The target was a metal ABC transporter ATPase from Tumebacillus, possibly a single domain of it.

Target sequence: MFPFLIGRRVYSMMKKYQIEILNHQPGRIELYSPMWKDSDEMSELLTQFDKEPGLHNIAFAKREGTLQISFDEALTKDYARLEQWMQRLEQFGRNR

Starting minibinder: SDEEILEAARSSGDPEVIRAAVEAIERLLREMAASGMSERAIRVVVDIYKGYFRDAGEEGLLSEESVEAILRLIEEAAERVL

All structures and binding effects here were predicted by computation, and none was measured.

The first mutant, E4K+V44A, probably bound less tightly than the starting design, which remained the lead. Binder position 4 had no steady target contact as Glu or Lys. Val44, on the binder's third helix, had rested against target Ile21 and His24, whereas alanine only grazed Ile21. Lost packing was a plausible cause, though neither change was tested alone.

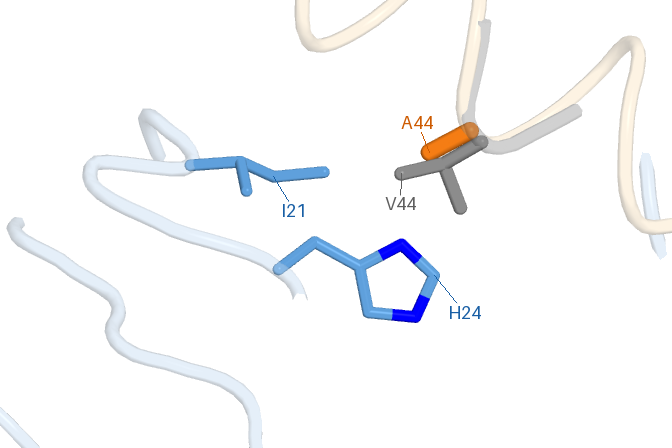
V44A beside target Ile21 and His24, with the old side chain gray, the new one orange and target residues blue. Dashes in these pictures mark polar contacts in a single prediction; the text follows the consensus of the predictions, so the two can differ.

With V45F, predicted binding was enhanced, and this mutant became the current lead. Val45, also on the third helix, had touched only target Gly7, while the phenyl ring reached Val10, Tyr11 and Met14 as well. Covering this nonpolar stretch of target helix seemed to outweigh losses elsewhere, including binder Ser35's hydrogen bond to Tyr11.

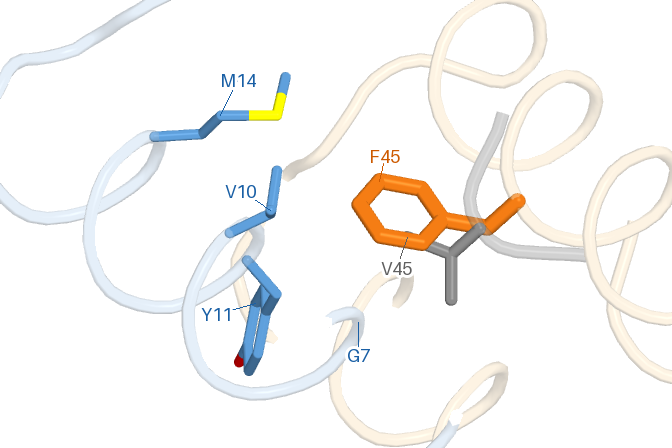
V45F with target Gly7, Val10, Tyr11 and Met14.

The computed effect of Y52F was a decrease in binding, so the current lead stayed. Either ring at this third-helix position lay against target Pro3, and the contacts did not explain why removing the hydroxyl mattered.

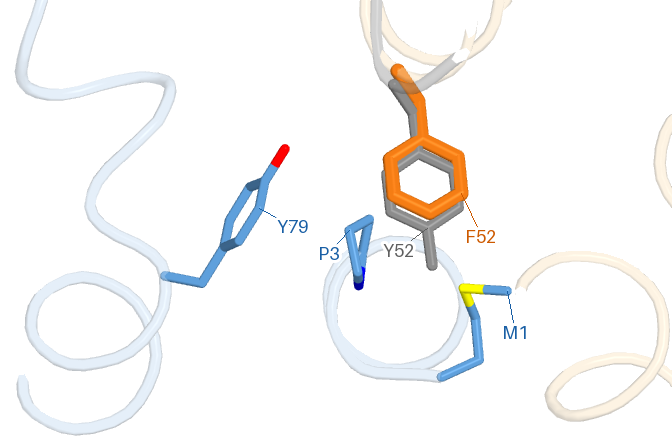
Y52F with target Met1, Pro3 and Tyr79.

Once L28F was made, the modelled interaction was about as strong as in the current lead, and the change was not kept. Leu28, on the second helix, had touched target Phe4 and Arg8. Phenylalanine added Gly7 and Tyr11, and binder Ser35 regained its hydrogen bond, but the broader contact brought no clear benefit.

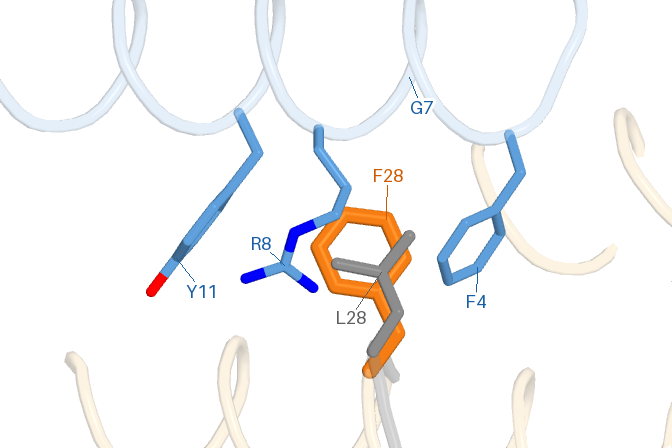
L28F with target Phe4, Gly7, Arg8 and Tyr11.

A41D probably left the binder holding the target far less tightly, and was dropped. Ala41, on the third helix, had sat against Ile21 in a target strand. Aspartate kept that contact and added a hydrogen bond to the Ile21 backbone, which may have been too little to pay for crowding a charged group against a nonpolar side chain.

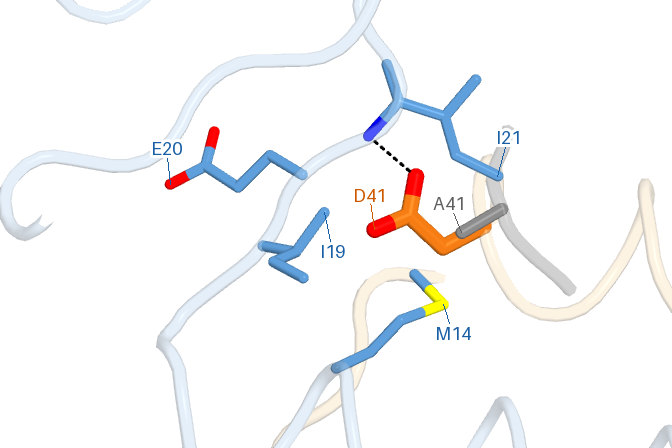
A41D with target Met14, Ile19, Glu20 and Ile21.

In the presence of E3G+R10E, predicted binding was diminished, and neither change was kept. Glu3, on the first helix, had lain against target Phe4 and Leu5, while glycine merely brushed Met1 and Phe4. Binder position 10 had no lasting contact before or after. Glycine removes a side chain and tends to loosen helices, but the charge reversal could also have contributed.

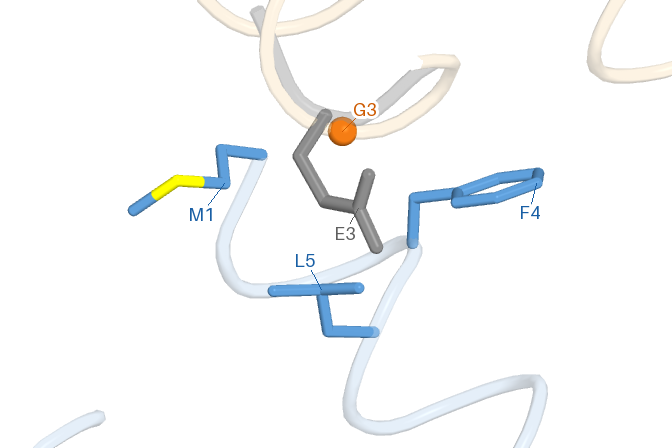
E3G with target Met1, Phe4 and Leu5.

For A41M, the predicted change in binding was a large decrease, and the current lead stood. Alanine had fitted against target Ile21, but with methionine the complex could not be modelled reliably. Since charged and nonpolar replacements both fared badly, the site probably had room only for a small residue.

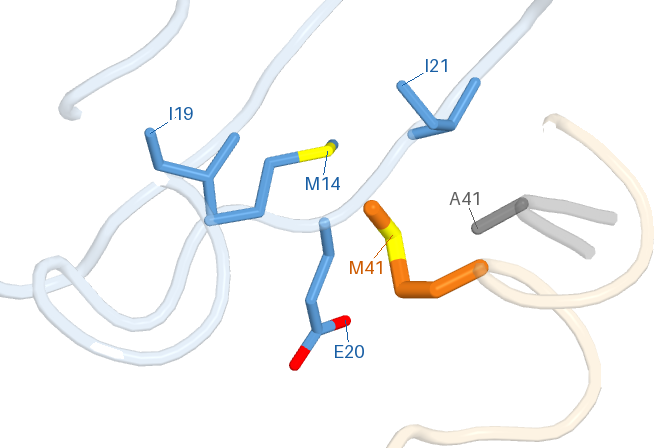
A41M with target Met14, Ile19, Glu20 and Ile21.

Once Y49F was made, the computed interaction was greatly undermined, and the mutant was set aside. Tyr49, on the third helix, had touched target Pro3 and Phe4 and hydrogen-bonded to their backbone. Phenylalanine retained only the Phe4 contact, suggesting that the hydroxyl helped anchor the start of the target helix.

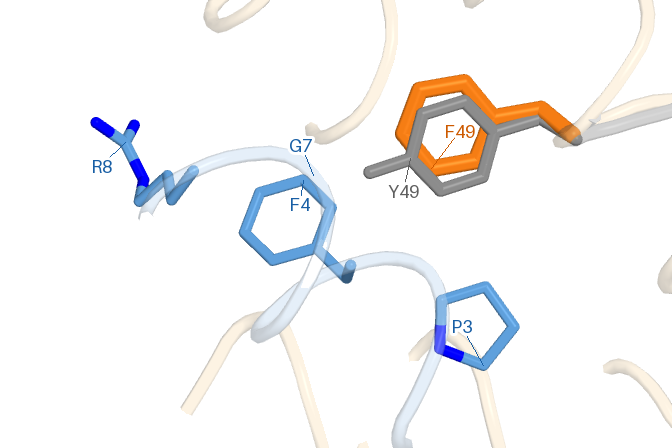
Y49F with target Pro3, Phe4, Gly7 and Arg8.

E7F+M32W probably weakened binding greatly and was not carried forward. Glu7, on the first helix, had only skimmed target Met1, and Met32, on the second, had leaned on target Tyr11. The mutant had no dependable bound structure. Either bulky ring might have disturbed the fit, and their effects could not be separated.

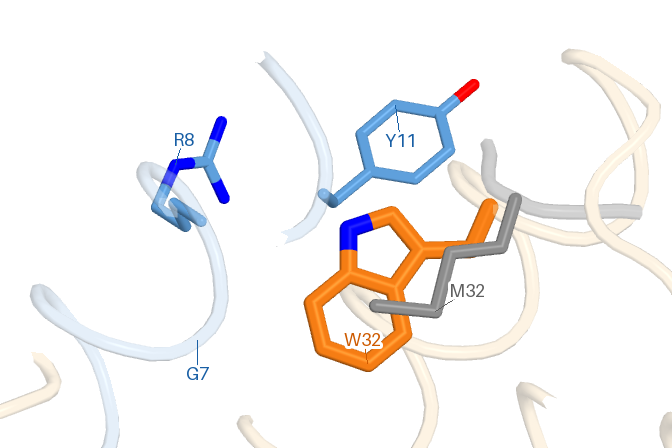
M32W with target Gly7, Arg8 and Tyr11.

With Y49L, modelled binding appeared much diminished, so tyrosine stayed. Its placement on target Pro3 and Phe4 gave way to an uncertain binding arrangement. Leucine, like phenylalanine, cannot hydrogen-bond through its side chain, so nonpolar bulk alone seemed insufficient here.

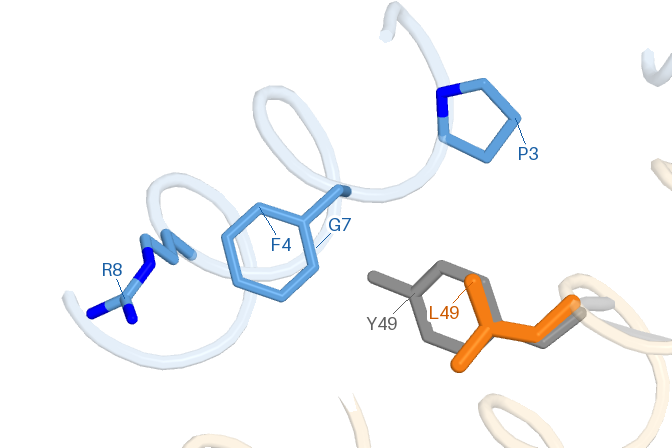
Y49L with target Pro3, Phe4, Gly7 and Arg8.

The predicted effect of I25M was a large increase in binding, and it joined V45F in the current lead. Both residues at this second-helix position only grazed target Phe4, so direct contact did not explain the gain. Elsewhere, binder Glu3 formed a salt bridge with target Arg8 and binder Glu7 met Pro3, while binder Asp2 and Leu28 lost contacts. The flexible methionine may have let the first helix settle differently against the target.

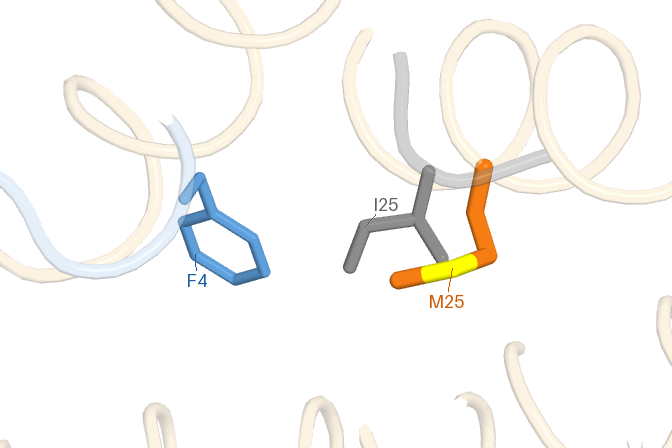
I25M with target Phe4.

Once L28F was made in this new background, predicted binding was essentially preserved, and the current lead kept leucine. Leu28 had by then only brushed target Arg8, whereas the ring lay against Arg8 and Tyr11. Binder Glu7 lost its contact with Pro3, however. Again the position seemed to tolerate a larger residue without rewarding it.

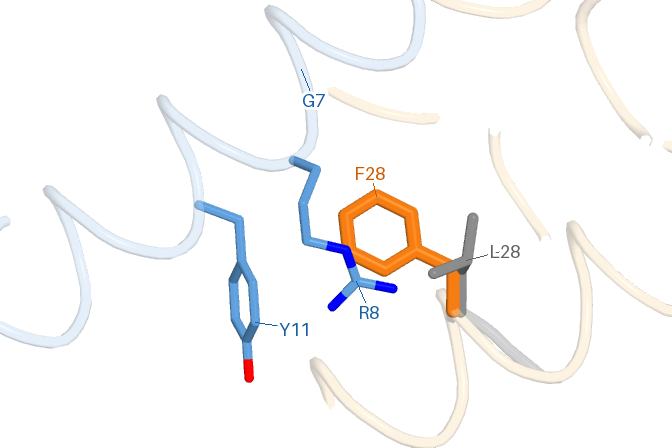
L28F with target Gly7, Arg8 and Tyr11.

E7I probably made binding far less tight and was discarded. In the current lead, binder Glu7 lay along target Phe2, Pro3 and Phe4 and hydrogen-bonded to the Phe4 backbone. Isoleucine touched only Met1 and Phe4, and binder Arg10 lost Pro3. Backbone NH groups at the start of a helix favor an acceptor such as a carboxylate, which may explain why a nonpolar residue suited the site poorly.

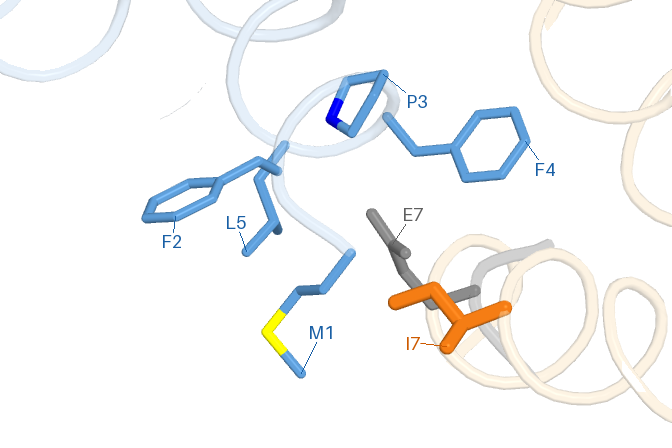
E7I with target Met1, Phe2, Pro3, Phe4 and Leu5.

In the presence of L6F, computed binding fell sharply, and the change was not adopted. Both side chains at this first-helix position touched target Phe4. Binder Asp2, Ala24 and Leu28 gained contact with Phe4, but the salt bridge from binder Glu3 to target Arg8 and the contact from binder Glu7 to Pro3 disappeared. The larger ring may have undone the arrangement that came with I25M.

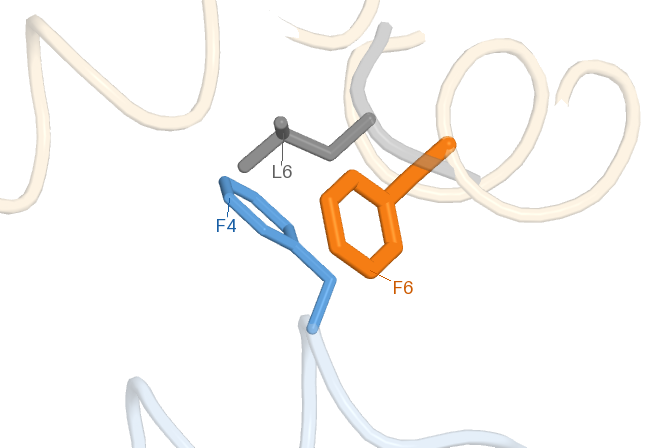
L6F with target Phe4.

For R40L+Y52F, the predicted change in binding was an increase, and both changes entered the current lead. Arg40, on the third helix, had touched target Leu22 and hydrogen-bonded to its backbone, while leucine instead made a nonpolar contact with Ile21. Binder Phe52 kept tyrosine's contacts with Pro3, Phe4 and Tyr79. Y52F alone had been unfavorable, making R40L the likelier contributor, but that was in an earlier background and R40L was never tested alone.

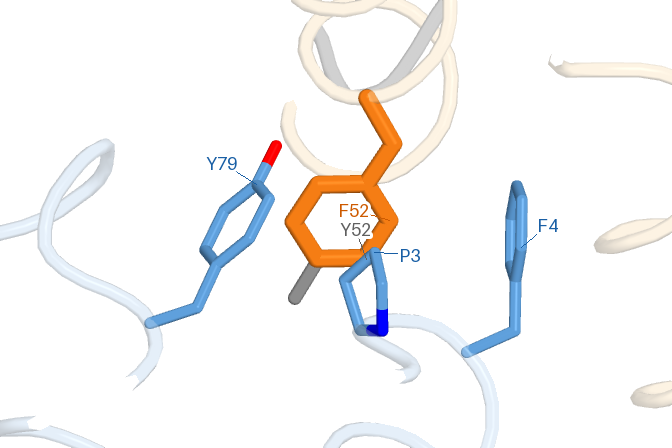
Y52F with target Pro3, Phe4 and Tyr79.

Once D55E was made, the modelled interaction was weakened, and the current lead kept aspartate. Asp55, on the third helix, had formed a salt bridge with target Lys77 and a hydrogen bond with Tyr79. Glutamate merely touched Lys77, and binder Glu7 lost its backbone hydrogen bond. The charge was unchanged, so the extra methylene probably put the carboxylate out of position.

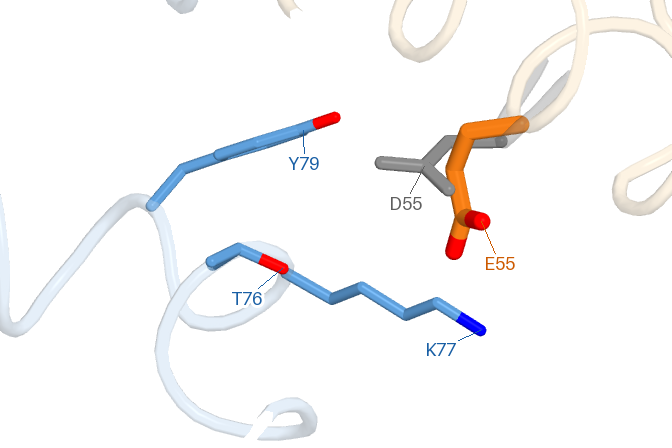
D55E with target Thr76, Lys77 and Tyr79.

The best design overall carried I25M+R40L+V45F+Y52F. It had a confidently modelled interface and was predicted to bind far better than the starting design.

Final minibinder: SDEEILEAARSSGDPEVIRAAVEAMERLLREMAASGMSELAIRVFVDIYKGFFRDAGEEGLLSEESVEAILRLIEEAAERVL

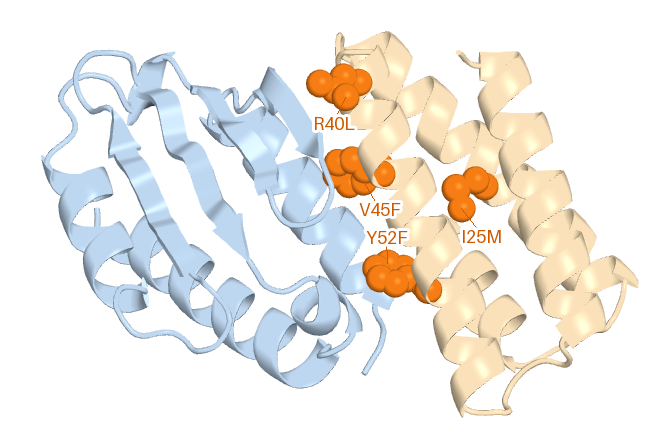
The final complex, with the target pale blue, the binder pale orange and side chains that differ from the start as orange spheres.

The predictions favored a binder that covered the target's N-terminal helix with well-fitted nonpolar side chains. Binder Leu6, Tyr49, Phe52 and Phe53 gathered around target Phe4, while Phe45 covered Tyr11 and Met14, with Met32 also against Tyr11. Position 49 favored tyrosine over phenylalanine or leucine, although its backbone hydrogen bond was absent from the final model. Target Ile21 suited binder Leu40, a small Ala41 and Val44, and methionine at binder position 25 appeared to help indirectly.

Around that core, the models favored precisely placed acidic residues: binder Glu7 at the target's Phe4 backbone, Glu3 and Glu31 at Arg8, Asp55 at Lys77 and Tyr79, and Glu58 at Lys77. They argued against bulk or charge at binder position 41, a ring at 6, a nonpolar residue at 7, loss of the hydroxyl at 49 and a longer acid at 55. Trimming positions 3 or 44 also looked unfavorable, though each was tested only alongside another change.